# A nanobody interface on a phage glutaredoxin domain

The target was a glutaredoxin domain-containing protein from an unclassified member of the Caudoviricetes.

Target sequence: MKALIYSKQLCNYCVKAKALLEERGVSFELVDCTFSTELTKEMMNRSGQKTFPQIFLDGVHIGGCDDLVALDQSGGLIAG

Starting nanobody (VHH) sequence: QVQLQESGGGLVQAGGSLRLSCAVSGSSVSMYDMDWYRQAPGKQRELVASLETRGTIFYADSVKGRFTITRDNAKNTVYLQMNSLKPEDTAVYYCHADDSSSSGAVGEPQYWGQGTQVTVSS

Predicted starting complex, target first:
């Protein structure tokens, strides 16, 4: 399982989501959108949302931090 | 108390046009980033267009060049002009307002309309 997370600086939910992925041993790529209008537009187009973070697992949009937590509580995060 | 009321949805043939309206009450429309989202059956709600208070506009790639978001401050209303409609545009369309000062921070005020159905027949 491999994650991609759209994130920005000074974002508490971004920190929480990254910490959860690390705790579960899920490999992830971080896309830092803080100073990039282009990456922010990419995030919005791929996720259909404008808030941070936005998380993809194996190319499938999961949602934001709360959605990642809900998935974890159901046992959906798999190390790798 | 801020309230959003959508109108203008309906049934239209592919290639047709509709204009959705979102009337804002309880505050000035100019105080918020105003967005249109849509949700098709069985799919996640997705951002369609966004108009920031300072005038910056975003369109989803799927609607760019076909849809136009505008604001009329005198009528306290936001519009979504939808041209060249396709069956895949079929969805419930929702108006959304959030406080532009927070850029989507958790716990900041945001408001949703009840939605208006758009159905595009082939």

Numbering ran sequentially along each chain, without an antibody scheme. The target site comprised a helix carrying K41, M44 and N45, a loop from G48 to F52, and a neighboring stretch from K8 to Y13. All structures and binding outcomes here came from computation rather than experiment.

In the starting model, binder F58 lay against the target helix, while framework residues R45, L47 and D61 made hydrogen bonds to target Q49, G48 and N45, respectively. Binder D35 and D98 paired with target K50, and binder V106 rested on target Y13. Each design was made from the best one so far, called the reference, and compared with it.

## The K50 loop and its surroundings

Design 1 changed D to Y at position 35 in CDR1, where the aspartate had packed against target K50 and formed a salt bridge with it. The binder was predicted to be looser than the reference. No reliable bound arrangement emerged. Losing the charge partner for the lysine, adding a bulky ring, or both could have been responsible.

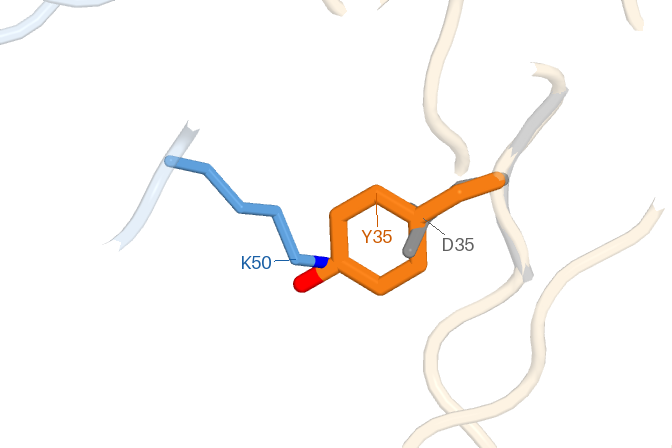
D to Y at position 35, overlaid on the reference pose near target K50, with the old side chain gray, the new one orange and the target blue. Dashes in these pictures mark polar contacts in a single prediction; the text follows the consensus of the predictions, so the two can differ.

Design 2 changed Q to H at position 110, a CDR3 residue with no persistent target contact. Predicted affinity stayed about level, and the reference was kept. Histidine made no lasting contact either, suggesting that this position contributed little directly.

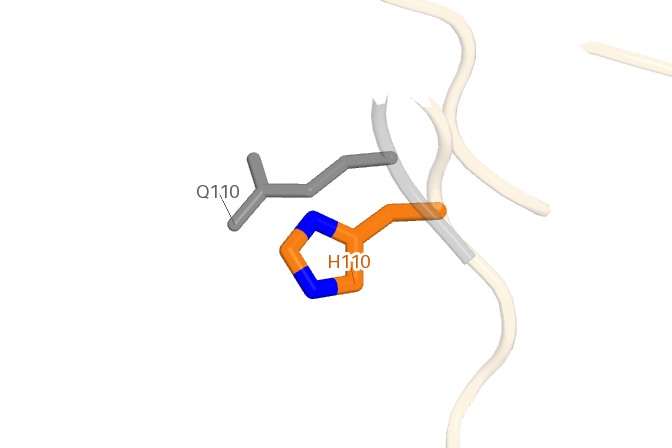
Q to H at position 110, with no target residue near enough to draw.

Design 3 combined D to E at position 33 with F to L at position 58. D33 had grazed target K50, while F58, in CDR2, had covered target K41, M44 and N45. With both in place, the binder was expected to underperform the reference. It could not be placed confidently on the target. Leucine may have covered the helix less well, but the two effects were not separated.

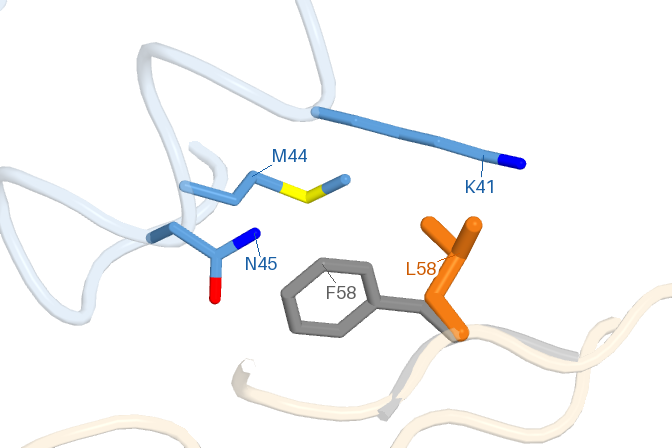
F to L at position 58, overlaid on the reference pose beside target K41, M44 and N45.

Design 4 changed D to N at position 98 and S to N at position 103, both in CDR3. D98 had formed a salt bridge with target K50, and S103 had lacked a steady partner. The prediction was for far tighter binding, and this became the reference. N98 hydrogen-bonded to target K50, and N103 reached that residue's backbone. With binder D35 already supplying a negative charge, neutral amides may have suited the lysine's surroundings, though neither replacement could be credited alone.

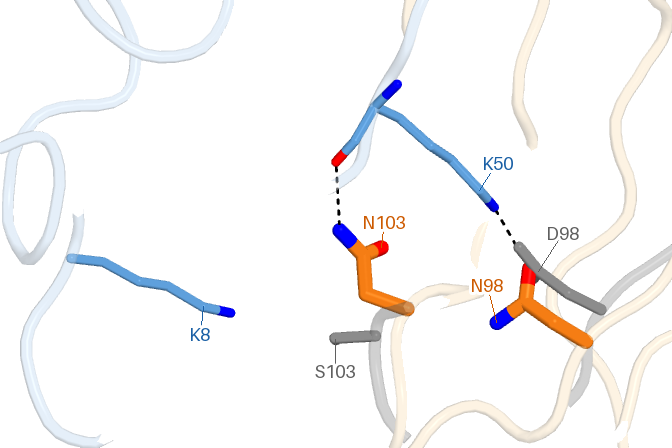
D to N at position 98 and S to N at position 103, with target K8 and K50.

## The helix face and the Y13 patch

Design 5 paired F to L at position 58 with V to W at position 106. F58 had lain on the target helix, and V106 now only brushed target Y13 and D66. Computed affinity fell far below that of the reference. The model gave no dependable pose, so reduced helix coverage could not be distinguished from possible crowding by tryptophan.

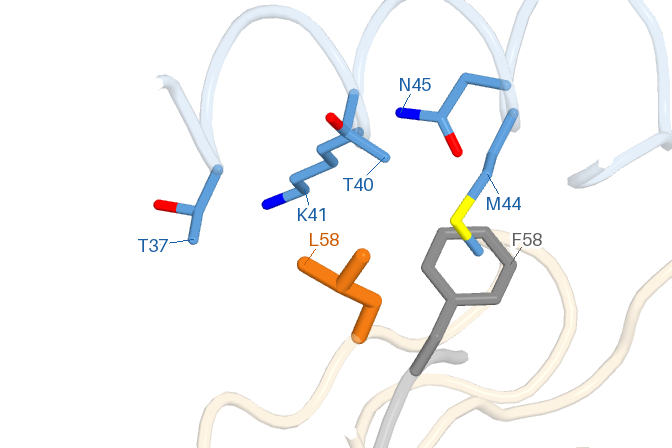
F to L at position 58, with target T37, T40, K41, M44 and N45.

Design 6 changed S to Y at position 102, A to Y at position 105 and V to P at position 106. S102 had made no stable contact, A105 had skimmed target T51, and V106 had lightly touched target Y13 and D66. The resulting binder was predicted to outbind the reference, and all three replacements were carried forward.

Y102 packed against target T51, Y105 and P106 both met target Y13, and Y105 hydrogen-bonded to the backbone of target N12. Binder N103 also gained a hydrogen bond to target K8. The tyrosines probably filled space that the small side chains had left open, while proline may have steadied the loop.

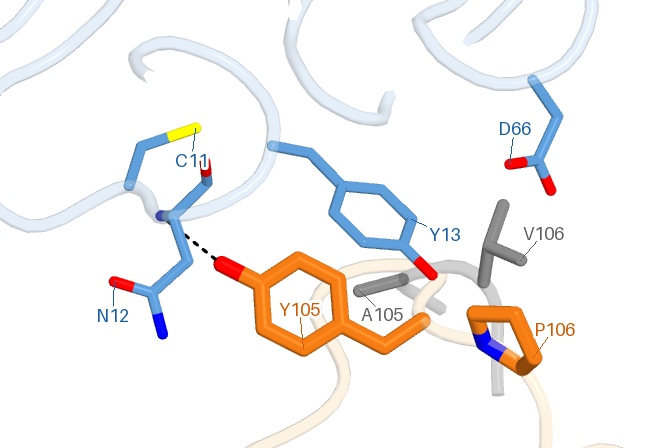
A to Y at position 105 and V to P at position 106, with the earlier binder overlaid on the new pose near target C11, N12, Y13 and D66.

Design 7 changed only F to L at position 58, removing the ring that lay across target K41, M44 and N45. Binding was modelled as far looser than for the reference. No convincing complex formed. This isolated a cost for leucine: hydrophobic character alone seemed insufficient where a broad, flat ring could span the methionine and its neighbors.

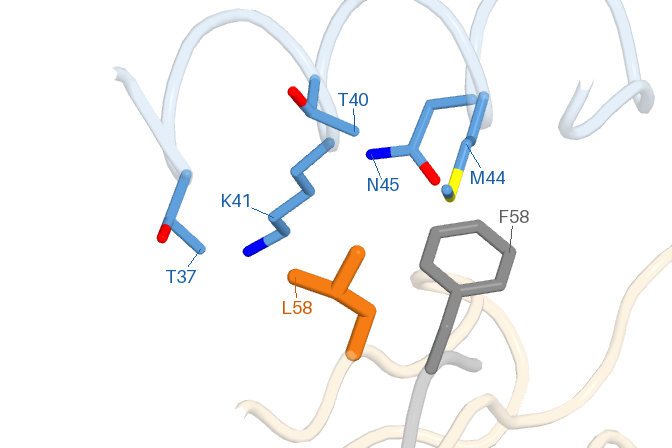
F to L at position 58 beside target T37, T40, K41, M44 and N45.

## CDR3 and the contacts around it

Design 8 changed T to S at position 53, N to D at position 98 and Q to H at position 110. Of these, only N98 had held a steady contact, its hydrogen bond to target K50. Predicted affinity dropped sharply against the reference. D98 restored the salt bridge, but binder Y102 left target T51, and binder Y105 lost its bond to target N12. A salt bridge evidently did not guarantee a better interface. The aspartate may have shifted CDR3, although the other replacements could have contributed.

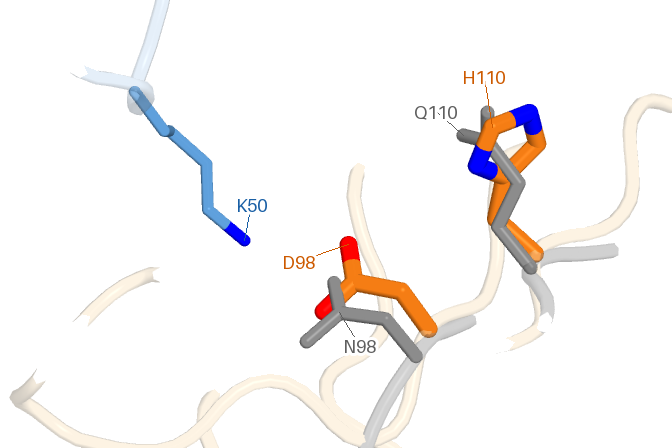
N to D at position 98 and Q to H at position 110, with target K50.

Design 9 changed N to S at position 103 and Y to S at position 105. N103 had bonded to target K8, and Y105 had engaged target N12 and Y13. With both serines in place, the binder was expected to fall far short of the reference. S103 had no steady partner, S105 scarcely reached target Y13, and binder Y102 lost target T51. The serines were probably too short to sustain the loop's contacts.

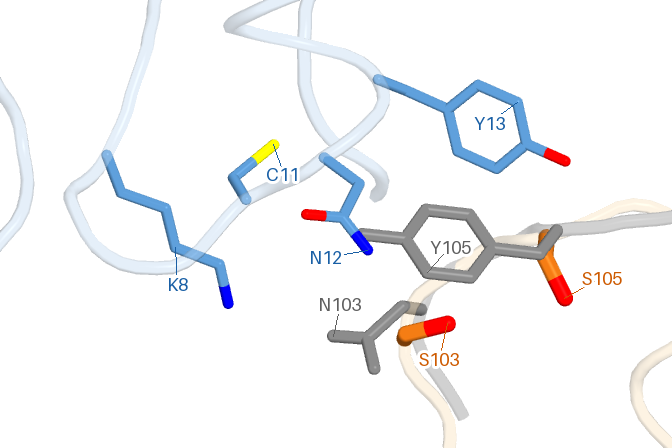
N to S at position 103 and Y to S at position 105, with target K8, C11, N12 and Y13.

Design 10 changed P to I at position 106, where proline had rested on target Y13. The computed outcome was a much looser binder than the reference. Isoleucine still met Y13, yet binder Y102 lost its packing on target T51, and binder N103 and Y105 lost their hydrogen bonds. Proline's value therefore seemed to lie in restricting the backbone and so positioning its neighbors.

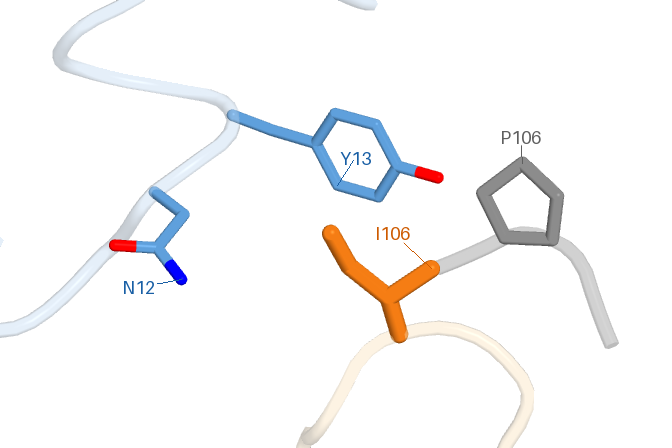
P to I at position 106, with the earlier binder overlaid on the new pose near target N12 and Y13.

Design 11 changed D to W at position 35, Y to D at position 105 and P to F at position 106. D35 had paired with target K50, Y105 had bonded to target N12, and both Y105 and P106 had leaned on target Y13. Modelled affinity was greatly diminished. No trustworthy pose remained to apportion the loss among the missing salt bridge, tyrosine packing and proline constraint.

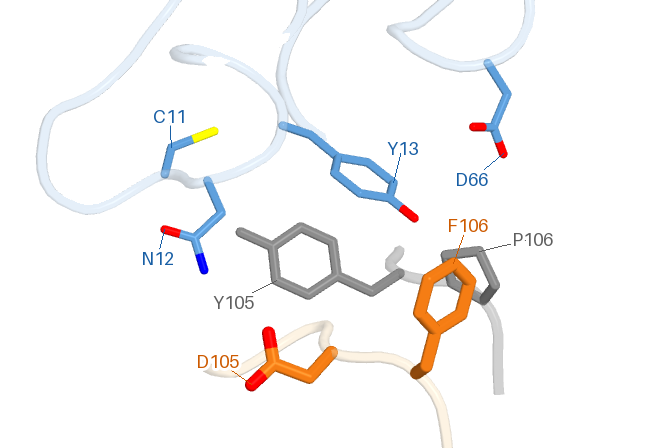
Y to D at position 105 and P to F at position 106, overlaid on the reference pose near target C11, N12, Y13 and D66.

Design 12 changed F to Y at position 58, Y to F at position 105 and P to I at position 106. F58 had covered the target helix, Y105 had engaged target N12 and Y13, and P106 had also met Y13. This binder was predicted to trail the reference by a wide margin, and its placement was uncertain. Isoleucine at 106 had already been costly alone, so little could be inferred about adding or removing either ring's hydroxyl.

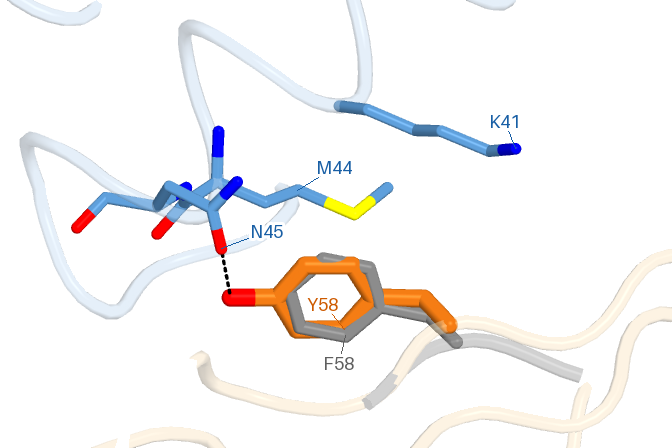
F to Y at position 58, with target K41, M44 and N45.

Design 13 changed N to H at position 103, replacing the amide that bonded to target K8. The prediction was for far weaker binding than the reference. Histidine found no lasting partner, binder Y102 lost target T51, and binder Y105 lost its bond to target N12. Although histidine can form hydrogen bonds, its size and geometry probably fitted poorly among these interdependent contacts.

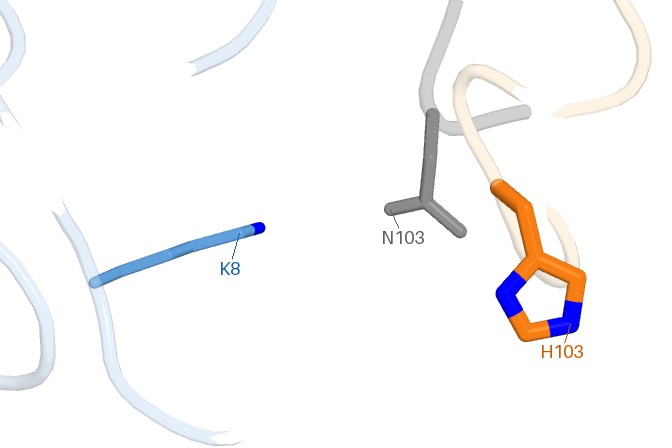
N to H at position 103, with target K8.

Design 14 changed D to V at position 33 and Y to M at position 105. D33 had grazed target K50, while Y105 had bonded to the target N12 backbone and packed against Y13. Expected affinity declined relative to the reference. V33 remained marginal, and M105 kept the packing without the hydrogen bond. Methionine plausibly replaced only part of tyrosine's role, though the lost charge at position 33 may also have mattered.

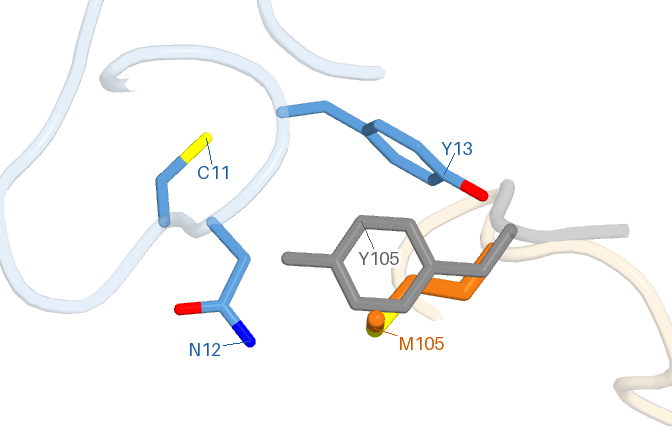
Y to M at position 105, with target C11, N12 and Y13.

Design 15 changed Y to F at position 59, G to L at position 104 and P to S at position 106. Y59 and G104 had just brushed target N45 and T51, respectively, and P106 had rested on target Y13. With these in place, the binder was modelled as far inferior to the reference. F59 and S106 kept their predecessors' contacts, L104 reached target K50, and binder Y105 gained target C11. However, binder Y102 and N103 lost target T51 and K8. Replacing glycine and proline may have reshaped the loop at a cost that the new packing could not repay.

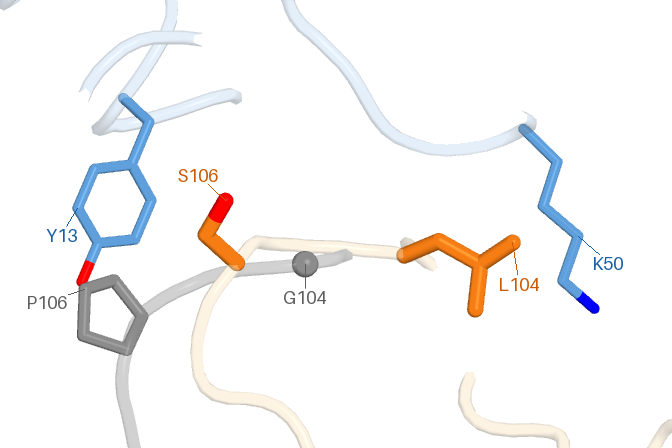
G to L at position 104 and P to S at position 106, with the earlier binder overlaid on the new pose near target Y13 and K50.

## Across the three CDRs

Design 16 changed D to E at position 35, F to I at position 58 and N to S at position 98. D35 and N98 had held target K50, and F58 had covered the target helix. Binding was computed to be far looser than for the reference, with no reliable pose. Keeping the negative charge at position 35 was not enough in this combination, but glutamate was never assessed alone.

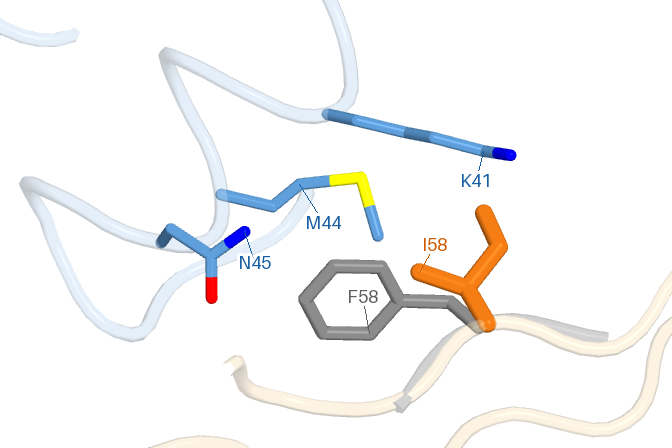
F to I at position 58, overlaid on the reference pose beside target K41, M44 and N45.

Design 17 changed D to Y at position 33, at the fringe of target K50, and P to F at position 106, against target Y13. Predicted affinity fell steeply from the reference. The binder had no well-defined placement. That was consistent with a need for proline at 106, although either new ring might also have caused crowding.

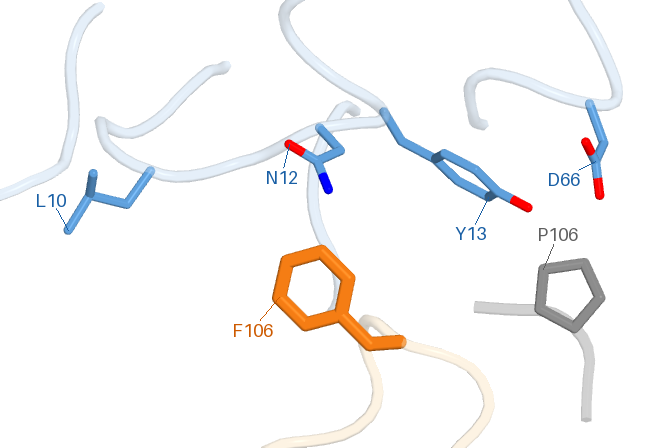
P to F at position 106, overlaid on the reference pose near target L10, N12, Y13 and D66.

Design 18 changed D to P at position 35 and F to I at position 58, the partners of target K50 and the target helix, respectively. With this pair, the binder was expected to underperform the reference severely. No credible complex emerged. Proline removed the charge and may have disturbed the binder's strand, while branched isoleucine probably made a poor substitute for a flat ring.

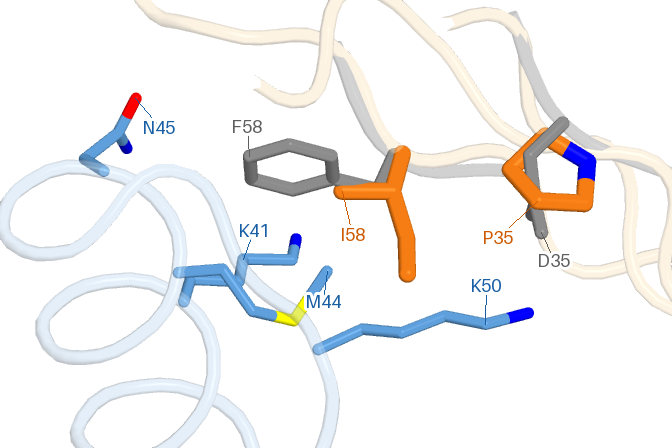
D to P at position 35 and F to I at position 58, overlaid on the reference pose near target K41, M44, N45 and K50.

Design 19 changed D to T at position 99, a CDR3 residue without a steady target contact. The binder was predicted to be tighter than the reference, and the replacement was kept. Threonine made no steady contact either. Binder N103 exchanged its bond to target K8 for one to the target F52 backbone and packed against target T51 and F52, while binder P106 lost its packing on target Y13. The benefit seemed indirect, perhaps through loop shape or charge, and the contacts did not establish its cause.

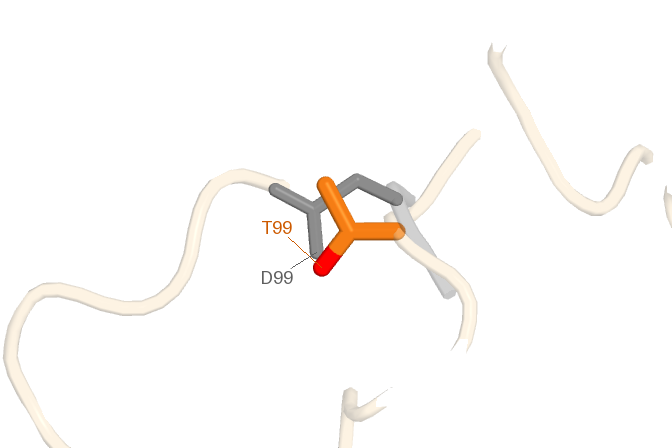
D to T at position 99, with no target residue near enough to draw.

## The whole interface

Design 19 was the best overall, with far better predicted binding than the start and a moderately confident interface model. All its retained replacements lay in CDR3, giving N98, T99, Y102, N103, Y105 and P106.

Final sequence: QVQLQESGGGLVQAGGSLRLSCAVSGSSVSMYDMDWYRQAPGKQRELVASLETRGTIFYADSVKGRFTITRDNAKNTVYLQMNSLKPEDTAVYYCHANTSSYNGYPGEPQYWGQGTQVTVSS

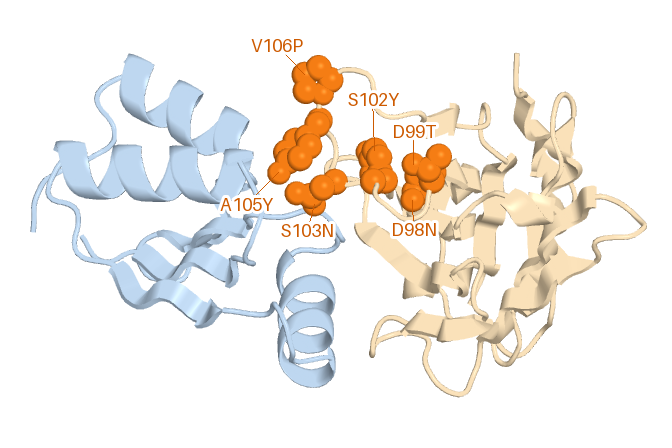
The final complex, with the target pale blue, the binder pale orange and side chains that differ from the start shown as orange spheres.

The predictions favored a binder with phenylalanine at 58 across target K41, M44 and N45, and with aspartate at 35 and neutral asparagine at 98 around target K50. Binder R45, L47 and D61 supplied framework contacts in both the starting and final models but were never varied.

In CDR3, the favored combination placed tyrosine at 102 against target T51, a compact amide at 103 by the target F52 backbone, and tyrosine at 105 to pack and hydrogen-bond around target N12 and Y13. Proline at 106 and threonine at 99 appeared to support that arrangement indirectly.

The clearest replacements to avoid, each unfavorable alone in the predictions, were tyrosine at 35, leucine at 58, histidine at 103 and isoleucine at 106. Combined replacements also cautioned against restoring the acid at 98 or giving up tyrosine at 105. Overall, the predictions favored keeping the CDR3 contacts working together over gaining a salt bridge or hydrophobic contact at their expense.